Target, the Holliday junction branch migration subunit RuvA of Salinibacter ruber: MIDYVSGTLVDKTTDSALVDVNGLGYRVHVPTSTYKRLPDTDEEVTLHTYHYLREDDESLYGFATKAERTVFETMTGVSRVGPKLALSALSAMTPTELRDHVMEGDKSRLTQISGVGTKTADRLIVELRDRLADLDVLEDTSPLSGGSDARAEARADALEALTELGLSKADAERSIRQVLRDNAGIQSADELVRRALKADQE

Starting antibody Fv: VH: QVQLQESGPGLVRPSQTLSLTCTVSGYSISSDYYWSWVRQPPGRGLEWIGYIYYSGSTTYNPSLKSRVTMLRDTSKNQFSLRLSSVTAADTAVYYCARDSYYYTSGDYYEPFDYWGQGSLVTVSS VL: DIQMTQSPSSLSASVGDRVTITCRASQSISSYLNWYQQKPGKAPKLLIYAASSLQSGVPSRFSGSGSGTDFTFTISSLQPEDIATYYCQQDYDTPLTFGQGTKVEIK

The predicted pose of the binder on its target:
Amino acid sequence: MIDYVSGTLVDKTTDSALVDVNGLGYRVHVPTSTYKRLPDTDEEVTLHTYHYLREDDESLYGFATKAERTVFETMTGVSRVGPKLALSALSAMTPTELRDHVMEGDKSRLTQISGVGTKTADRLIVELRDRLADLDVLEDTSPLSGGSDARAEARADALEALTELGLSKADAERSIRQVLRDNAGIQSADELVRRALKADQE
Amino acid sequence: QVQLQESGPGLVRPSQTLSLTCTVSGYSISSDYYWSWVRQPPGRGLEWIGYIYYSGSTTYNPSLKSRVTMLRDTSKNQFSLRLSSVTAADTAVYYCARDSYYYTSGDYYEPFDYWGQGSLVTVSS
Amino acid sequence: DIQMTQSPSSLSASVGDRVTITCRASQSISSYLNWYQQKPGKAPKLLIYAASSLQSGVPSRFSGSGSGTDFTFTISSLQPEDIATYYCQQDYDTPLTFGQGTKVEIK
Repeated sequence: MIDYVSGTLVDKTTDSALVDVNGLGYRVHVPTSTYKRLPDTDEEVTLHTYHYLREDDESLYGFATKAERTVFETMTGVSRVGPKLALSALSAMTPTELRDHVMEGDKSRLTQISGVGTKTADRLIVELRDRLADLDVLEDTSPLSGGSDARAEARADALEALTELGLSKADAERSIRQVLRDNAGIQSADELVRRALKADQE
Repeated sequence: QVQLQESGPGLVRPSQTLSLTCTVSGYSISSDYYWSWVRQPPGRGLEWIGYIYYSGSTTYNPSLKSRVTMLRDTSKNQFSLRLSSVTAADTAVYYCARDSYYYTSGDYYEPFDYWGQGSLVTVSS
Repeated sequence: DIQMTQSPSSLSASVGDRVTITCRASQSISSYLNWYQQKPGKAPKLLIYAASSLQSGVPSRFSGSGSGTDFTFTISSLQPEDIATYYCQQDYDTPLTFGQGTKVEIK
């Protein structure tokens, strides 16, 4: 059971990374969103992995965030949903966006996923609604390497600002989580702080 | 083995409601799959009416949506079609079918396709 | 609605001939295309799904190819029991839609 790989990035393509871990080269399949966050070759990288094992298929899948891995596991756990569909979904949208579109029943956004028409979108909405309801959206913003995520930066800045204003870390995290549950698309630390302070007063 | 059987009146008067029931044996309609109604006017092609997903969610052909209701009775393992305000244009053989699904990237597919034998419904005064 | 256009509407061929039927979608349906065989008085029978995948129990003389908008169904060596009407059908978008059918007869 390989939960992560951490080593030197030897090679990358738009859908894979070759990671050298002390002389063992792991070829890890990645969604486009993770590919875009990979560092340059010869730099260190850590990927959250999922070891996909079937009778005649063994592959290692890798993700920049735990939320992405959770979406992949959740989707591939649905009958007749395989790893290629799950990667296509993660290449088209974030875990938070996928969850929100599934919860809202938004077929038109789901059909933007490569190879997904309205019939497949109907199925995804039904199959994933309960399975994605508890997805922890804060983990989606934890970068593993090299890149920055405006939402992760905004959350970190907001948390720091709220604690400097006197909230406990637990209270600040709870307030930010509540604001993001209601307004998942906020990318401004100022807006997060302003809304979190208003919610705390109520 | 999975079997589907249509039942209902073979003759319906204009402006009345056409009602058909599909009885399924060998597989639970609440376990998986889409459960569909398809019709074929005599000597003509096939027209999809709608389906019920195993969860109970329904989707209807927009051309018929204002007149169509599909329901299921999971205790009897049956799903049904009601088509209101029928005209002679609704004369057809009506099929129920278990409709399969797949993802084309080569991940998974479900190769099953089961149809009932069809029930002719004539709309005539 | 996605329109499915089959060609030809009918054909006549000898036993052993190679038979080709085409199906064109009005917009891309990826490979979400099925081929059905229907004999007189019978329900349709699925032969090919996902454009090229052969349903279990279907003879290997039947095949399908294509993606996007243009699809082809082939019987490599026509047999007497293959007299039927053949339909393509997309299951990419609802409403699910069928081609108008191709009647295949023996000379």

The site centered on two basic stretches of RuvA, Ser79 to Leu85 and Gly115 to Glu127, each running from a loop into a helix. They presented Arg80, Lys84, Lys119 and Arg123, along with acidic Asp122 and Glu127, while the target's strands contributed Tyr52, Arg54 and Asp57. Numbering is sequential along each chain, without an antibody scheme. All structures and outcomes here were computed from predicted interfaces, and none was measured.

## Variant 1

Heavy-chain Pro111Ala + light-chain Asp91Ser made predicted binding much stronger, and this variant became the parent. Light-chain Asp91 had formed a salt bridge with target Lys119, which serine only grazed. Heavy-chain position 111 made no lasting contact in either form, though heavy-chain Tyr53 and Tyr101 gained hydrogen bonds to target Arg80 and Ser79, respectively. Other hydrogen bonds disappeared, so the contacts did not readily explain the gain. Removing proline may have let CDR-H3 settle differently, but neither substitution was tested alone.

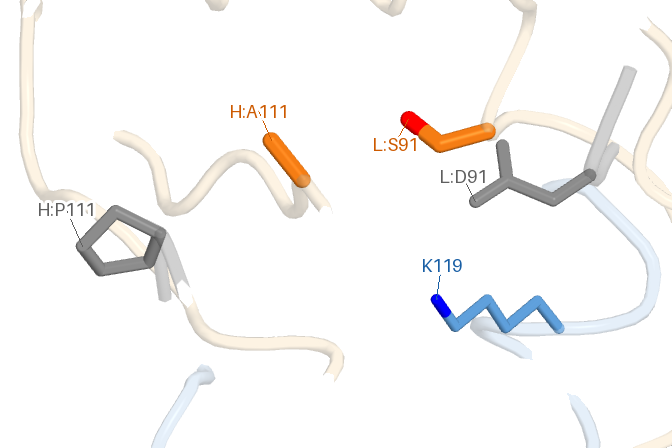
Light-chain Asp91Ser and heavy-chain Pro111Ala with target Lys119, showing old side chains in gray, new ones in orange and target residues in blue. The close-ups each come from a single predicted structure, whose polar contacts are dashed; the description keeps to bonds found in a majority of the models.

## Variant 2

The calculation strongly disfavored heavy-chain Tyr51Glu + Tyr53Arg + Tyr108Leu. In the parent, these tyrosines had lain against target Lys119, Arg123, Val126 and the Arg80 to Gly82 loop. The variant could not be placed reliably, possibly because so much aromatic packing was removed at once.

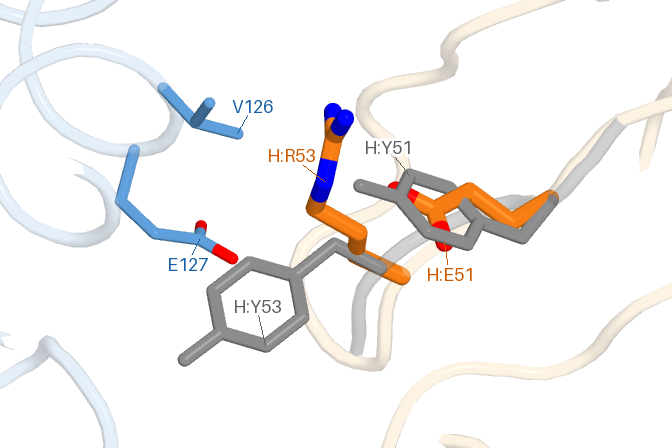
Heavy-chain Tyr53Arg and Tyr51Glu with target Val126 and Glu127, the old binder laid onto the new pose.

## Variant 3

With heavy-chain Tyr51Trp + Ser55Met + Tyr101Glu + Glu110Trp + light-chain Tyr92Phe, predicted affinity fell sharply, and no trustworthy binding geometry emerged. Heavy-chain Glu110 had paired with target Lys119 and Arg123, and heavy-chain Tyr101 had rested on target Arg80. Losing that charge pairing and packing was a plausible cause, though no single substitution could be blamed.

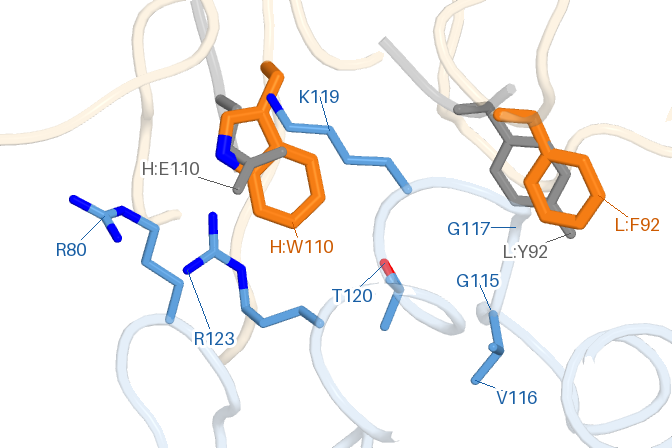
Light-chain Tyr92Phe and heavy-chain Glu110Trp with target residues including Arg80, Val116, Lys119 and Arg123.

## Variant 4

Heavy-chain Ser100Asp + Tyr114Ile left predicted binding about the same, so the parent was kept. Neither CDR-H3 position engaged the target consistently before or after.

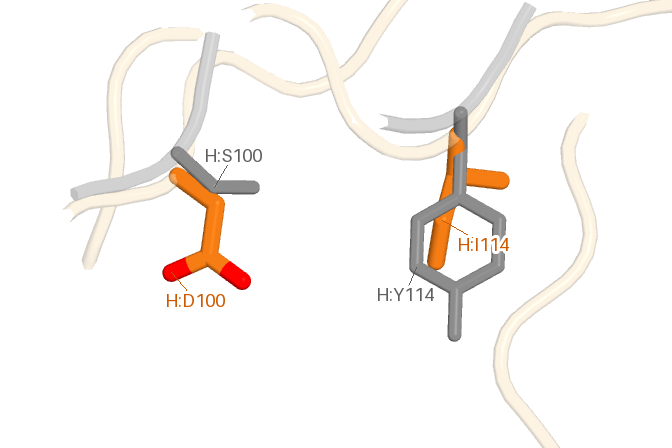
Heavy-chain Ser100Asp and Tyr114Ile, with no target residue near enough to draw.

## Variant 5

Heavy-chain Ser100Asp + Glu110Asp + Tyr114Ile + light-chain Tyr32Trp + Ser91His outperformed the parent in silico and replaced it. The shorter heavy-chain Asp110 kept the salt bridges to target Lys119 and Arg123 and also paired with Arg80. Light-chain His91 packed against and hydrogen-bonded to target Lys119, which serine had hardly reached, while light-chain Trp32 made only glancing contacts. Since the variant 4 pair had been neutral, the gain probably arose among the other three substitutions.

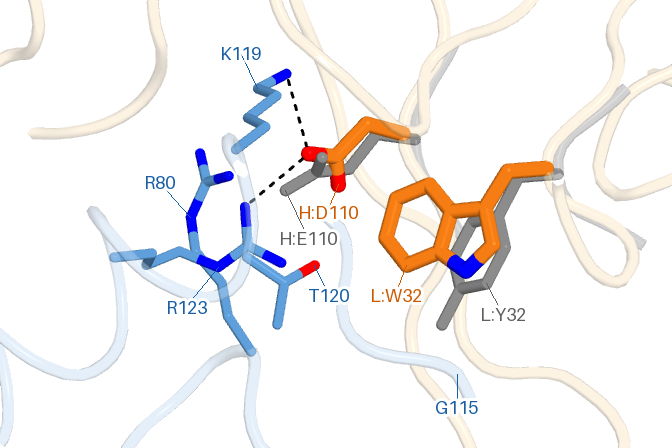
Heavy-chain Glu110Asp and light-chain Tyr32Trp with target Arg80, Gly115, Lys119, Thr120 and Arg123.

## Variant 6

Heavy-chain Tyr33Trp + Tyr53Asp + Gly106Glu + Tyr108Asp + light-chain Tyr92Met was predicted to bind far more weakly, and its placement was uncertain. Heavy-chain Tyr108 and light-chain Tyr92 had covered the target's glycine-containing loops, heavy-chain Tyr53 had lain on target Arg123 and Val126, and heavy-chain Gly106 had bonded backbone to backbone with target Lys84. Even on a basic surface, added acids apparently could not replace that close fit.

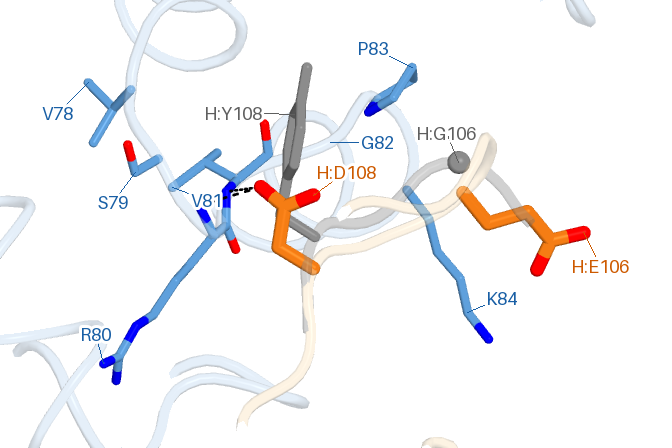
Heavy-chain Tyr108Asp and Gly106Glu with target Val78 through Lys84.

## Variant 7

Predicted binding was weaker with heavy-chain Ser105Gly + light-chain Asn34Ala + Ala50Asp. None of these positions made more than marginal contact. Elsewhere, heavy-chain Asp110 lost its salt bridge to target Arg80 and light-chain His91 its packing on target Lys119. Despite new tyrosine contacts with that arginine, this suggested an indirect disturbance of the interface's center.

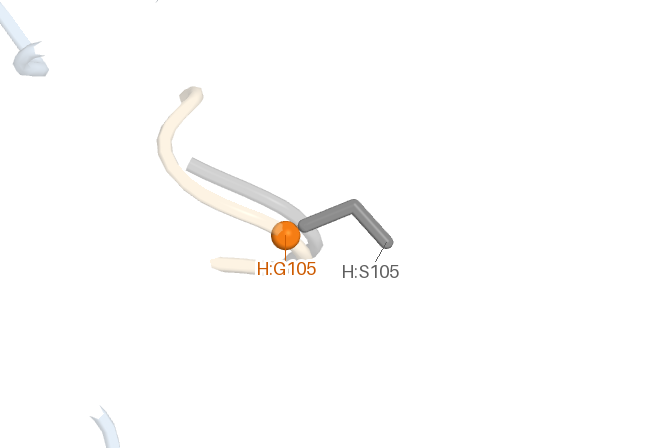
Heavy-chain Ser105Gly, with no target residue near enough to draw.

## Variant 8

Heavy-chain Thr104Glu + Ser105Gly + light-chain Thr94Tyr roughly matched the parent in silico and was not retained. Light-chain Tyr94 kept threonine's backbone hydrogen bond to target Thr118, added packing across Thr118, Lys119 and Asp122, and hydrogen-bonded to that aspartate. Contacts lost by neighboring light-chain Tyr92 and Asp93 may have offset these additions.

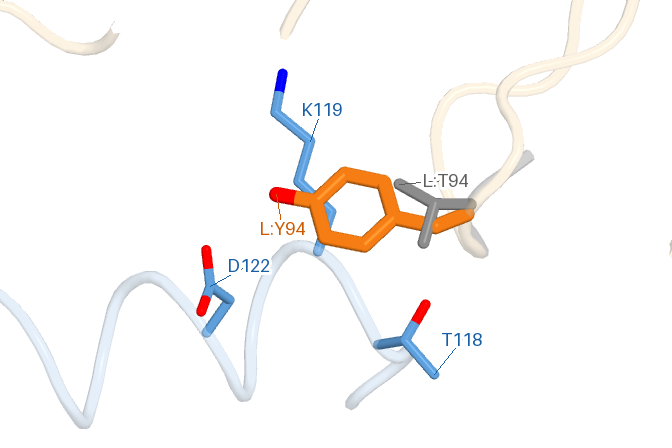
Light-chain Thr94Tyr with target Thr118, Lys119 and Asp122.

## Variant 9

Heavy-chain Ser105Gly + light-chain Leu96Tyr underperformed in silico. Unlike leucine, the tyrosine reached target Lys119, packing against it and forming a hydrogen bond. However, heavy-chain Tyr53 lost its hold on target Arg123, Val126 and Glu127. The larger side chain may have shifted the antibody, gaining a local contact at the expense of the helix.

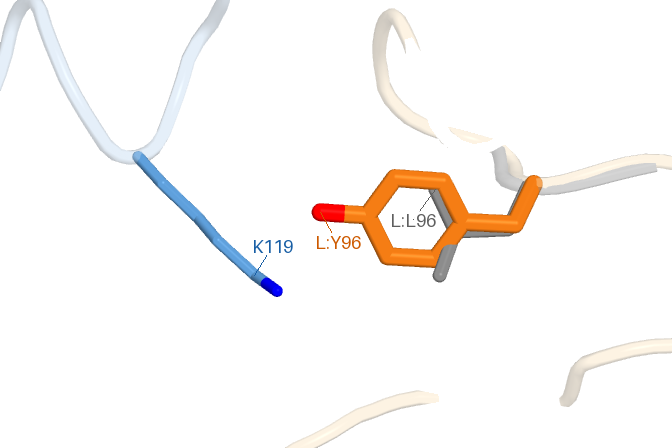
Light-chain Leu96Tyr with target Lys119, the old binder laid onto the new pose.

## Variant 10

With heavy-chain Ser55Arg + Ser57Lys + Ser105Gly + Tyr109Trp + light-chain Thr94Tyr, predicted affinity rose slightly, giving a new parent. Where the serines had offered little, heavy-chain Arg55 and Lys57 formed salt bridges with target Glu127 and Asp122, respectively. Light-chain Tyr94 repeated its variant 8 contacts, and heavy-chain Trp109 made no persistent contact. Long basic side chains plausibly suited the acidic side of the helix, but their contribution was not isolated here.

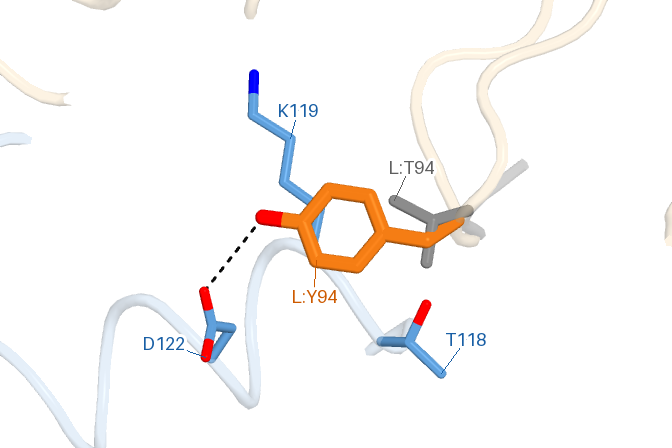
Light-chain Thr94Tyr with target Thr118, Lys119 and Asp122.

## Variant 11

Heavy-chain Tyr103Leu, on its own, was disfavored by the calculation. Tyrosine had nestled against target Tyr52, Arg54, Asp57 and Pro83 and hydrogen-bonded to the aspartate. Leucine merely brushed target Tyr52 and Arg54, and heavy-chain Tyr108 lost its hydrogen bond to that arginine. This patch seemed to prefer a broad ring with a polar tip over aliphatic bulk.

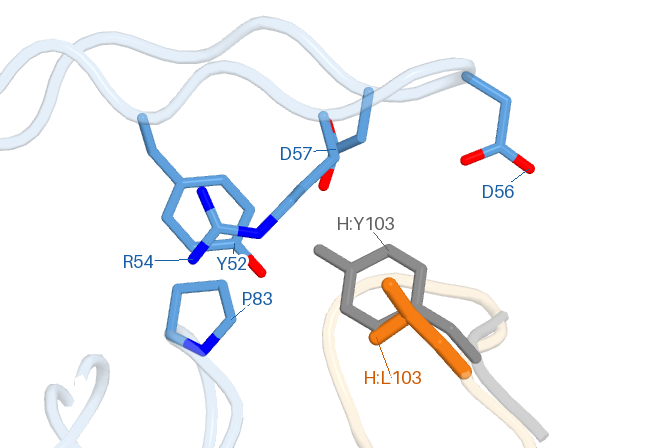
Heavy-chain Tyr103Leu with target Tyr52, Arg54, Asp56, Asp57 and Pro83.

## Variant 12

Predicted affinity held about steady with heavy-chain Tyr34Glu, and the parent stayed. Packing against target Arg80 and Lys119 gave way to salt bridges with the same residues, while heavy-chain Arg55 lost its pairing with target Glu127. Arginine and lysine have both hydrocarbon stems and charged tips, which may explain why either a ring or an acid served.

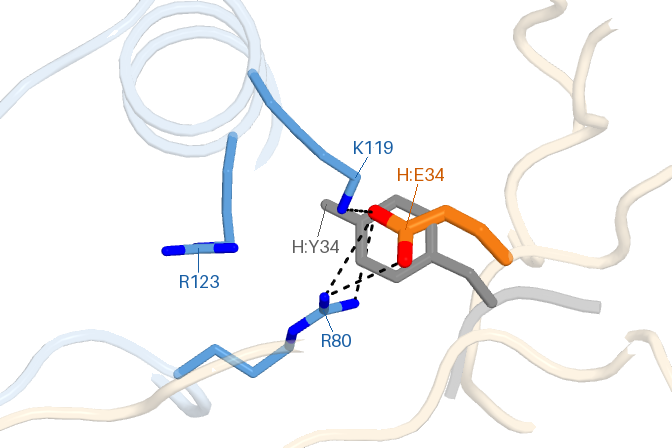
Heavy-chain Tyr34Glu with target Arg80, Lys119 and Arg123.

## Variant 13

The reversion heavy-chain Lys57Ser was neither favored nor disfavored by the calculation and was not carried forward. It removed the salt bridge to target Asp122 and most of the packing there and on target Val126. That lysine was therefore unlikely to account by itself for the small gain in variant 10.

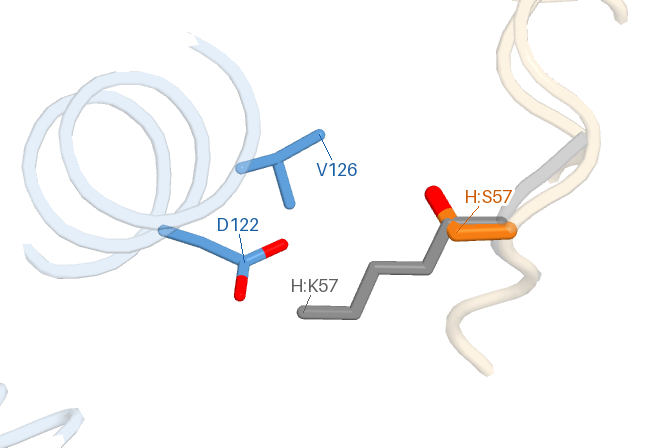
Heavy-chain Lys57Ser with target Asp122 and Val126.

## Variant 14

Heavy-chain Lys57His + light-chain Ser31Asn was predicted to bind about as tightly as the parent, which remained in place. Histidine exchanged the salt bridge with target Asp122 for a hydrogen bond, and light-chain position 31 had no stable contact either way. Heavy-chain position 57 again appeared tolerant.

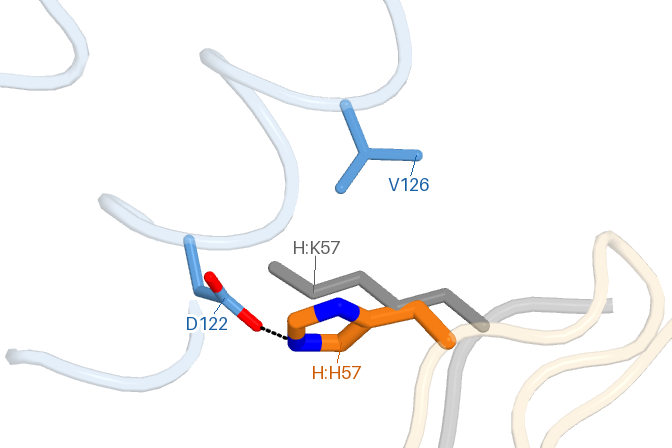
Heavy-chain Lys57His with target Asp122 and Val126.

## What the predictions favored

The best design was variant 10: VH: QVQLQESGPGLVRPSQTLSLTCTVSGYSISSDYYWSWVRQPPGRGLEWIGYIYYRGKTTYNPSLKSRVTMLRDTSKNQFSLRLSSVTAADTAVYYCARDDYYYTGGDYWDAFDIWGQGSLVTVSS VL: DIQMTQSPSSLSASVGDRVTITCRASQSISSWLNWYQQKPGKAPKLLIYAASSLQSGVPSRFSGSGSGTDFTFTISSLQPEDIATYYCQQHYDYPLTFGQGTKVEIK

It accumulated the substitutions of variants 1, 5 and 10, had a confidently modelled interface, and was predicted to bind much more tightly than the starting antibody.

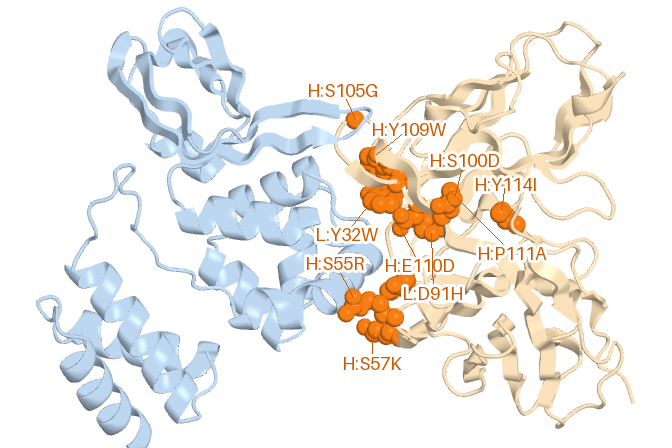
The whole final complex, with the target pale blue, the binder pale orange and side chains that differ from the start as orange spheres.

The predictions favored acids facing the target's Arg80, Lys119 and Arg123 cluster, supplied by heavy-chain Asp99 and Asp110. Light-chain position 91 did not need an acid, since histidine served there. Around this center, the favored designs kept tyrosines: heavy-chain Tyr53 on the helix, Tyr101 and Tyr108 on the target's Arg80 loop, Tyr103 on the strands, and light-chain Tyr92 along target Gly115 to Gly117. Of these, only heavy-chain Tyr103 was tested alone. Heavy-chain Gly106 and light-chain positions 92 to 94 added hydrogen bonds involving the backbone.

There was room to vary at heavy-chain position 34, which accepted tyrosine or glutamate, and at position 57, which accepted lysine, serine or histidine. The calculations argued against replacing several interface tyrosines together, against leucine at heavy-chain position 103 and, less certainly, against extra bulk at light-chain position 96, where a new contact came with the loss of established ones.